Interviewer: The target is a DUF2513 domain-containing protein from a Gemmatimonadales bacterium: MKRDSILLARILKTIEAAPYDFSDTPLDLDLEGYSEDAIAYHVLLLHEAGMITASTHGISDDGRIRPRPIRLTWKGHEYLERTANGMSEEA

The starting nanobody, numbered sequentially along its chain, is: QVQLVESGGGSVQAGGSLRLSCAASGSGYRIERMGWYRQAPGKQRELVAAIGRGGYPTYADFVKGRFTISRDNAKNTVYLQMNSLKPEDTAVYYCKASAASYEDPERAYPYWGQGTQVTVSS

Modelled complex:
Amino acid sequence: MKRDSILLARILKTIEAAPYDFSDTPLDLDLEGYSEDAIAYHVLLLHEAGMITASTHGISDDGRIRPRPIRLTWKGHEYLERTANGMSEEA
Amino acid sequence: QVQLVESGGGSVQAGGSLRLSCAASGSGYRIERMGWYRQAPGKQRELVAAIGRGGYPTYADFVKGRFTISRDNAKNTVYLQMNSLKPEDTAVYYCKASAASYEDPERAYPYWGQGTQVTVSS
């Protein structure tokens, strides 16, 4: 599966926009246009890169590891800020 | 390509229960996230509940534990058990399924059912 920079950014922005209640409750991502496997793979990549924290306790009933995102790390916030500045983003 | 068949709608008195079913079919597709949306007259369509292939449900806040979503992956069928129904639950309920072609497994597209009427009288 290819790494998709658009999907990575959408995942990070979705996590950033979500309210955080300090419960470490994982988020349920539903990103139109992307399969569950594509979303799960990119969540795994972001977690490996240290850009998000994620729960591995949400392993599915088929025994596959499907980390579910909790929040952005400091590194994840900086990544979003750098890509927004470098791409001349507006609201 | 992907077809959704909804059933289980109807009329019920306030405090009653209904069970909605939606079966998805489509050769060459993997049915992924499934869910229920509703639309009352004059309102926007809104999420009620959704469930991924892994069985993790999401509920809208207005559900408040009254509805339960479940799925049978072998049958590609999603169910919505609706308890403690209120007149404000009156709406057309739409099944939605996200499906990925085996030829392009990274992309998924939405498919919608025709809708089933739920009417709750006081």

Designer: Every structure and outcome here is computed, and none is confirmed by experiment.

Interviewer: The first round is Glu106Asp, in the binder's CDR3. Glu106 rests against the target's Met1, hydrogen-bonds to the backbone of Lys2 and pairs backbone to backbone with Ser35. Should I expect a boost in binding?

Designer: No, the prediction is about level, so the starting design remains the parent. The shorter Asp loses Lys2 but keeps Met1 and Ser35, which suggests that reaching Lys2 matters little.

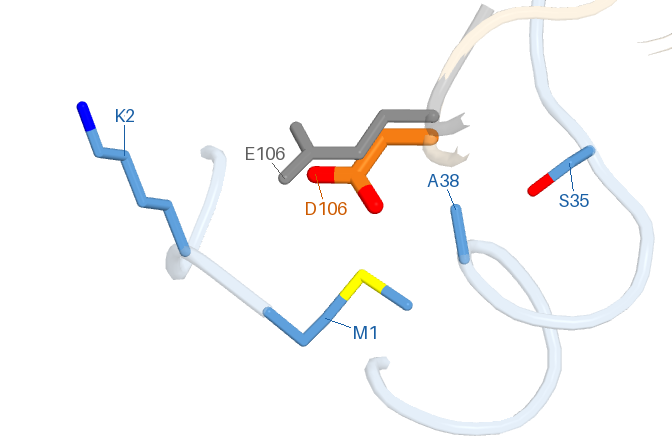
Glu106Asp beside the target's Met1, Lys2 and Ser35, with the old side chain gray, the new one orange and target residues blue. In every panel, a dashed line is a polar contact in that particular model; only those that persist from model to model count as bonds in the text.

Interviewer: Next is Gly52Ser+Ala108Ser. Gly52, in CDR2, grazes the target's Glu36. Ala108, in CDR3, makes a backbone hydrogen bond with Gly33 and leans on Ser35. Is this an improvement or a regression?

Designer: Neither; it is predicted to perform on par, and the parent stays. Both serines keep the contacts of the residues they replace, and the added hydroxyls find no hydrogen-bond partner on the target.

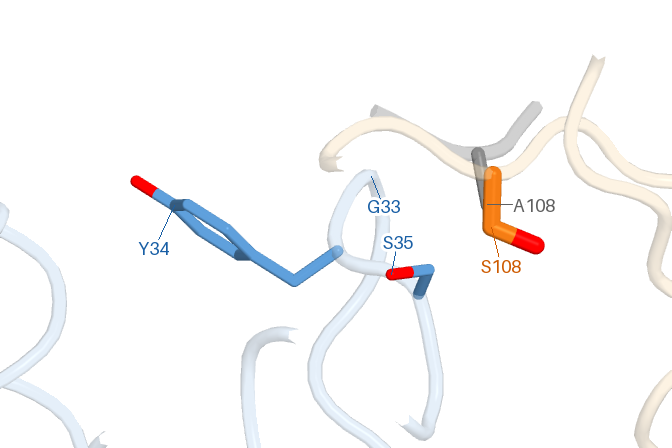
Ala108Ser with the target's Gly33, Tyr34 and Ser35.

Interviewer: The binder's Glu32, in CDR1, lies against the target's Ser35 and Glu36 and hydrogen-bonds to the Glu36 backbone, close to the negative charges of Glu36 and Asp37. What would you anticipate from Glu32Thr?

Designer: A decline in predicted binding, so it is dropped. The variant has no reliable pose to inspect. A carboxylate is a good acceptor for the exposed backbone NH groups at the start of a helix, where Glu36 sits. That may outweigh the nearby repulsion, and short, neutral Thr is probably a poor substitute.

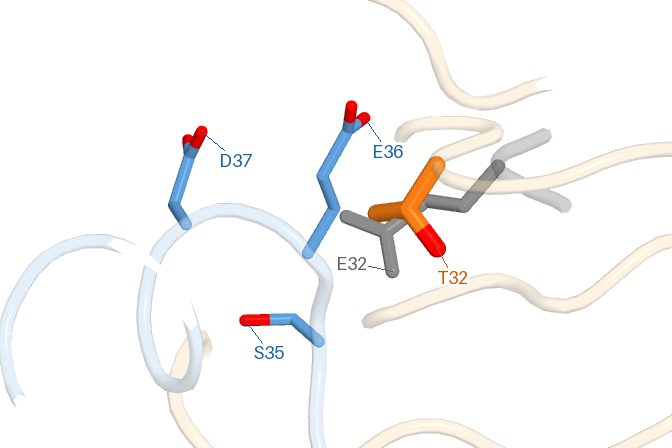
Glu32Thr with the target's Ser35, Glu36 and Asp37.

Interviewer: Tyr56Arg+Glu106Asp revisits the Met1 contact and changes CDR2, where Tyr56 touches the target's Gly58 and Arg68 and hydrogen-bonds to the Gly58 backbone. Gain, loss or no change?

Designer: No change is predicted, and the parent stands. Arg56 gives up Gly58 and lies against Arg68 despite their shared charge, while Asp106 behaves as before. Arginine's flat end can stack much like a ring, which may explain the tolerance.

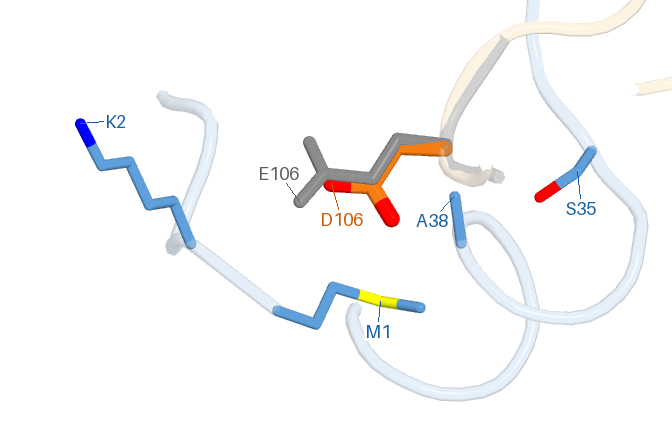
Glu106Asp with the target's Met1, Lys2, Ser35 and Ala38.

Interviewer: The binder's Arg33, in CDR1, forms salt bridges with the target's Asp28 and Asp30. Should I expect Arg33Phe+Glu106Tyr, which also replaces the acid beside Met1, to boost binding?

Designer: No, expect a decline, and neither mutation is kept. The pose is too uncertain to show new contacts. Phe cannot form salt bridges, which makes it the natural suspect, but this pair doesn't separate it from Tyr106.

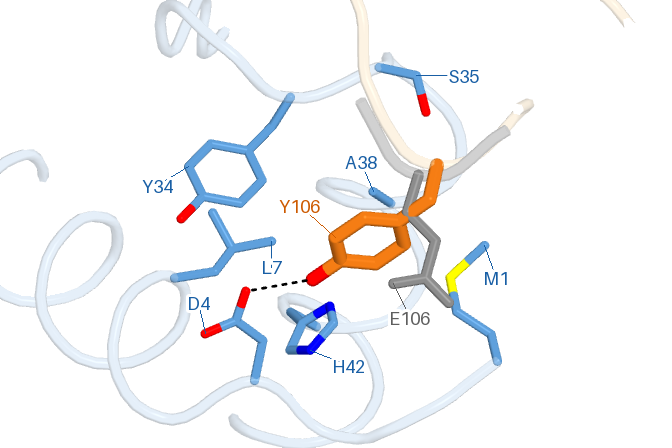
Glu106Tyr with the target's Met1, Asp4, Tyr34, Ser35 and His42.

Interviewer: Arg107, in CDR3, only brushes the target's Gly33, Tyr34 and Ser35. Is Arg107Ile an improvement or a regression against the parent?

Designer: Neither in the prediction, so Arg107 stays. Ile makes similarly faint contact with Gly33 and Ser35. Elsewhere, the binder's Lys96 gains a salt bridge to the target's Glu32, while the binder's Arg53 loses one to Asp37. The side chain at 107 seems to contribute little directly.

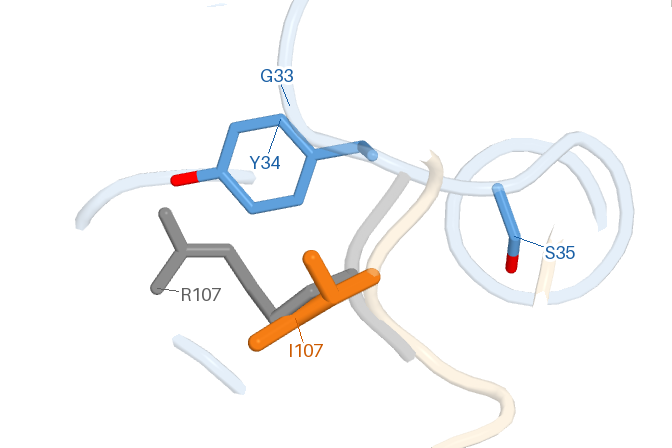
Arg107Ile with the target's Gly33, Tyr34 and Ser35.

Interviewer: Glu32Lys+Thr58Tyr changes the binder's acid at the Glu36 backbone, along with Thr58 in CDR2, which hydrogen-bonds to the target's Asp28. What outcome would you anticipate?

Designer: Weaker predicted binding, with no trustworthy pose, and the pair is discarded. Lys looks complementary to an acidic patch, but it cannot accept a backbone hydrogen bond. That fits the Thr result at 32, although bulky Tyr58 could also be responsible.

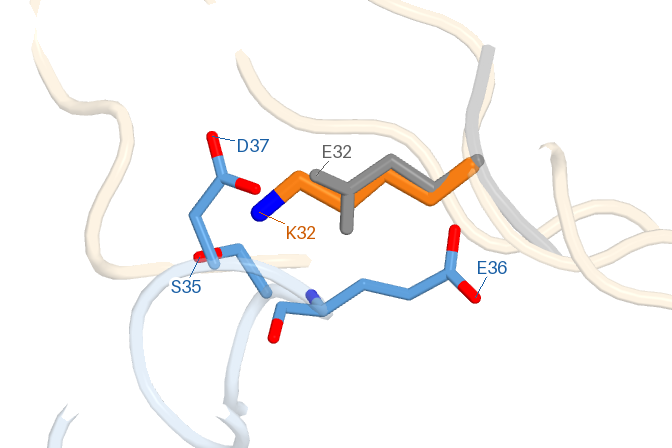
Glu32Lys, laid onto the parent's pose, with the target's Ser35, Glu36 and Asp37.

Interviewer: Now Arg33Asn alone, at the binder residue that bridges the target's Asp28 and Asp30. Gain, loss or no change?

Designer: A predicted loss, so Arg33 is retained. No dependable pose emerges. Asn can donate hydrogen bonds, but it has neither the charge nor the reach of Arg, and those two acids probably need both. The same explanation fits the Phe variant.

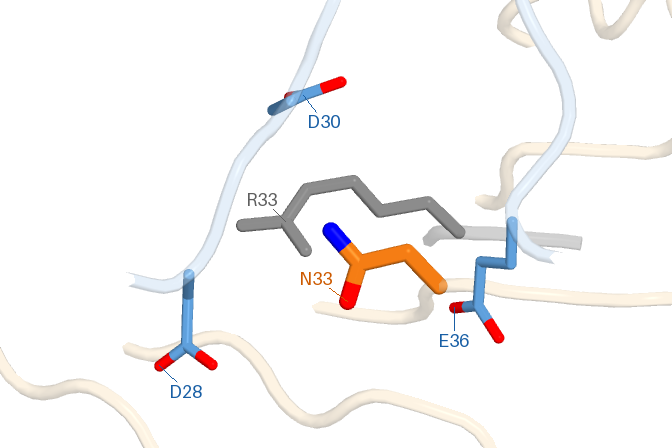
Arg33Asn with the target's Asp28, Asp30 and Glu36.

Interviewer: Arg33Asn+Arg53Trp changes that bridging arginine and another in CDR2. Arg53 contacts the target's Glu36, forms a salt bridge with Asp37 and sits near the positive Arg64 and Arg66. Should I expect a boost?

Designer: No, a decline is predicted, again without a clear pose, and the parent stays. Asn33 is unfavorable by itself, so we learn only that Trp53 doesn't rescue it.

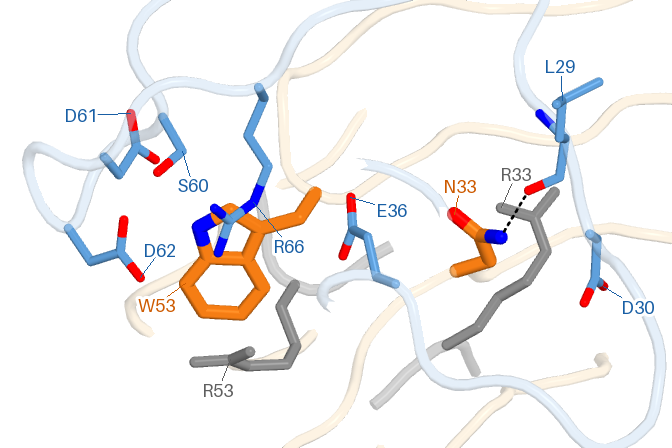
Arg33Asn+Arg53Trp with the target's Asp30, Glu36, Asp61 and Arg66.

Interviewer: Glu32Asp+Glu106Ser shortens two binder residues, one bonded to the target's Glu36 backbone and the other touching Met1, Lys2 and Ser35. Improvement or regression?

Designer: A predicted improvement, and this becomes the parent. Asp32 keeps the hydrogen bond to Glu36 but is no longer close to Asp37. Ser106 keeps only the backbone pairing with Ser35. The shorter acid may preserve the useful bond with less repulsion, though the pair alone can't assign the credit.

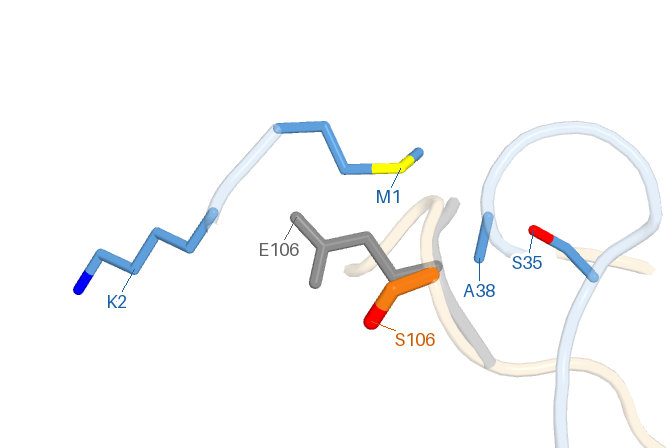
Glu106Ser with the target's Met1, Lys2 and Ser35.

Interviewer: From that parent, Asp32Glu+Gly54Ser lengthens the acid at the target's Glu36 and changes Gly54, in CDR2, whose backbone hydrogen-bonds with that of Asp61. What would you anticipate?

Designer: A decline in computed binding, so it isn't adopted. Glu32 is back near Asp37, and Ser54 has no steady contact with the target. Either the renewed repulsion or the missing Asp61 bond could account for it.

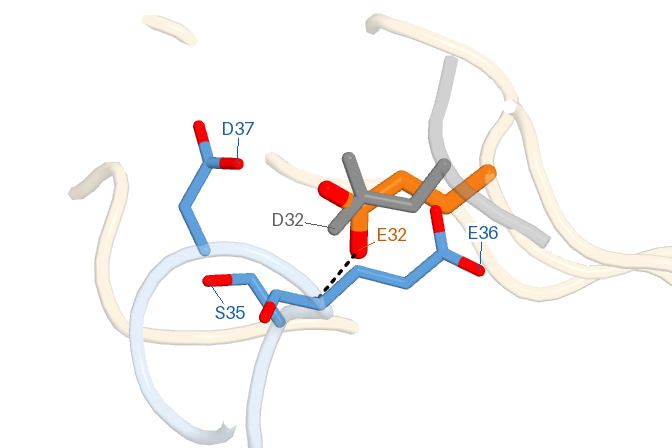
Asp32Glu with the target's Ser35, Glu36 and Asp37.

Interviewer: Gly54Ser+Ser106Glu alters the binder residues that pair with the backbones of the target's Asp61 and Ser35. Gain, loss or no change?

Designer: No predicted change, and the parent holds. Ser54 loses Asp61 and just skims Ser60, while Glu106 regains Met1 and keeps Ser35. With Ser54 tolerated here, the previous decline points toward the binder's Glu32. It also suggests that Asp32 drove the earlier gain, although neither comparison isolates it.

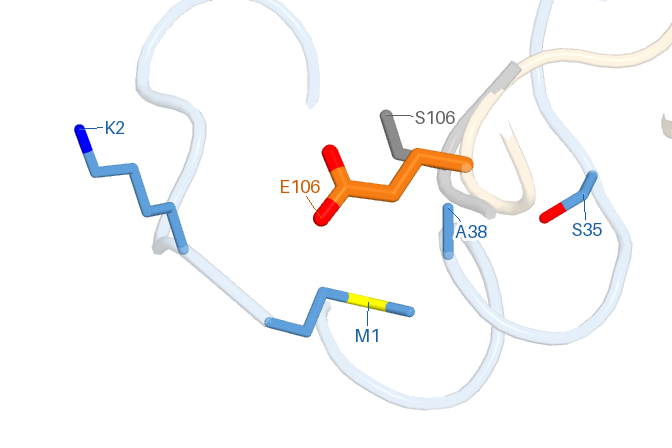
Ser106Glu with the target's Met1, Lys2 and Ser35.

Interviewer: In Asp32Arg+Arg107Asn, the first binder residue is bonded to the target's Glu36 backbone, and the second hardly meets Gly33 and Ser35. Should I expect a boost?

Designer: No, expect a large decline, and the pair is rejected. There is no credible pose. Since 107 tolerated Ile, Arg32 is the likelier cause: it is bulky and, like Lys, has no side-chain acceptor for the backbone NH. Opposite charge alone doesn't appear to suit this spot.

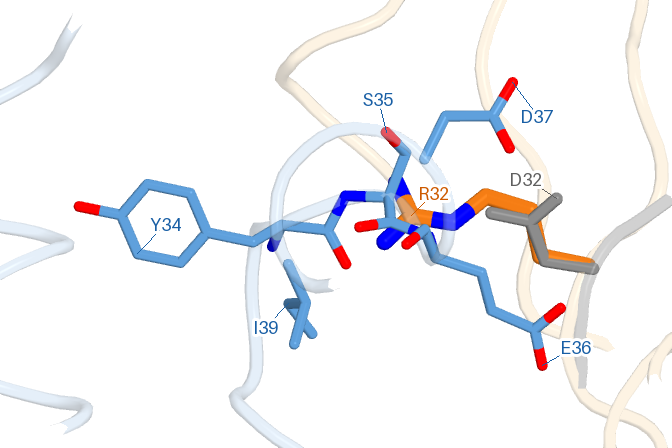
Asp32Arg, laid onto the parent's pose, with the target's Ser35, Glu36 and Asp37.

Interviewer: Gly54Tyr+Tyr56Trp enlarges two CDR2 residues. In the parent, Gly54 has its backbone bond to the target's Asp61, and Tyr56 rests on Arg68. Is it an improvement or a regression?

Designer: An improvement in predicted binding, and both mutations go forward. Tyr54 keeps the Asp61 bond, fits against Glu36, Ala40 and Arg66, and hydrogen-bonds to the Asp37 side chain and the backbones of Glu36 and Asp37. Trp56 stays on Arg68. Tyr54 plausibly fills space that Gly leaves empty and Ser is too short to span, but Trp56 may share the credit.

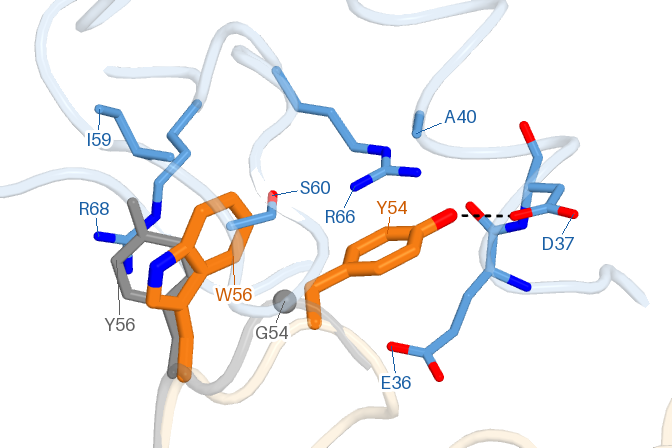
Gly54Tyr+Tyr56Trp with the target's Glu36, Asp37, Ala40, Arg66 and Arg68.

Interviewer: The binder's Ser106 contacts the target only through its backbone pairing with Ser35. What would you anticipate from Ser106Tyr?

Designer: Essentially no change in predicted binding, so Ser106 remains. Tyr keeps Ser35, nestles against Met1, Asp4, Tyr34, Ala38 and His42, and hydrogen-bonds to Asp4, yet those additions bring no clear benefit. Glu, Asp, Ser and Tyr all preserve the backbone pairing, which may be what matters here.

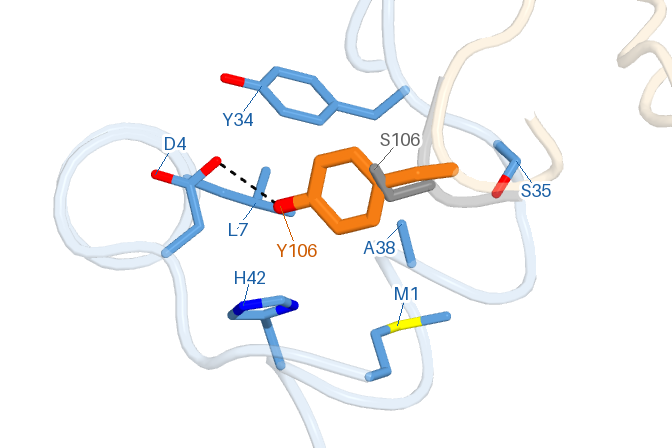
Ser106Tyr with the target's Met1, Asp4, Tyr34, Ala38 and His42.

Interviewer: Now Gly52Ser by itself, where the binder's Gly52 makes glancing contact with the target's Glu36. Gain, loss or no change?

Designer: A predicted gain, and it is kept. Ser52 still only grazes Glu36, so the contacts don't explain it. It might steady CDR2 now that Tyr54 and Trp56 are present, but that is conjecture. Its earlier neutral result came with Ala108Ser and a different parent.

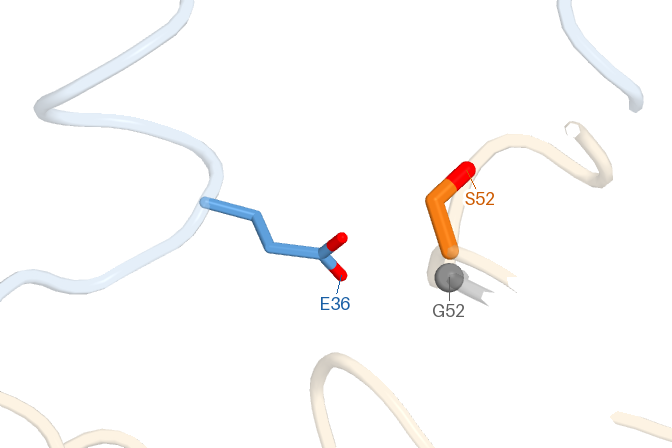
Gly52Ser with the target's Glu36.

Interviewer: Which design is best overall?

Designer: That last one, carrying Glu32Asp+Gly52Ser+Gly54Tyr+Tyr56Trp+Glu106Ser. It is predicted to bind far better than the start, with a confidently modelled interface. Its sequence is: QVQLVESGGGSVQAGGSLRLSCAASGSGYRIDRMGWYRQAPGKQRELVAAISRYGWPTYADFVKGRFTISRDNAKNTVYLQMNSLKPEDTAVYYCKASAASYEDPSRAYPYWGQGTQVTVSS

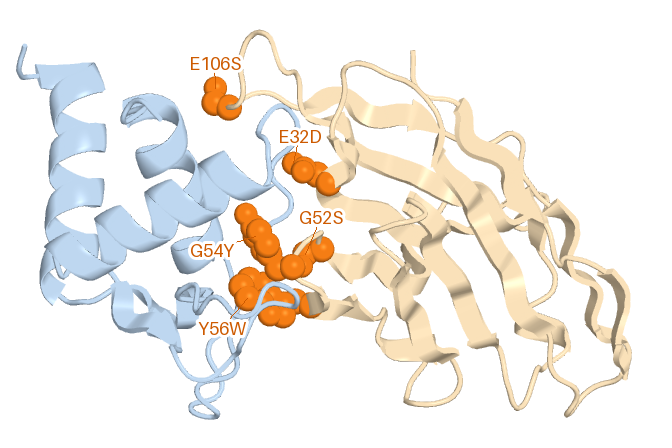
The final complex, with the target pale blue, the binder pale orange and side chains that differ from the start as orange spheres.

Interviewer: What does this target want from a binder?

Designer: The predictions favor Arg at binder position 33, bridging the target's Asp28 and Asp30, and an acid at 32, apparently best as Asp, to meet the Glu36 backbone. In CDR2, they favor Ser52 and the pairing of Tyr54, against the helix that begins at Glu36, with Trp56, against Arg66 and Arg68.

The modelled interface also includes salt bridges from the binder's Arg30 and Arg53 to Asp37 and from Lys96 to the target's Glu32, plus a hydrogen bond from Thr58 to Asp28, though none of those binder residues is varied alone. CDR3 holds the target's Gly33 and Ser35 largely through backbone bonds, and the side chains tried at 106 and 108, like Ile at 107, seem to matter little.

The predictions argue against removing the charge at 33 or placing Thr or a basic residue at 32, however attractive a positive charge looks beside this acidic surface.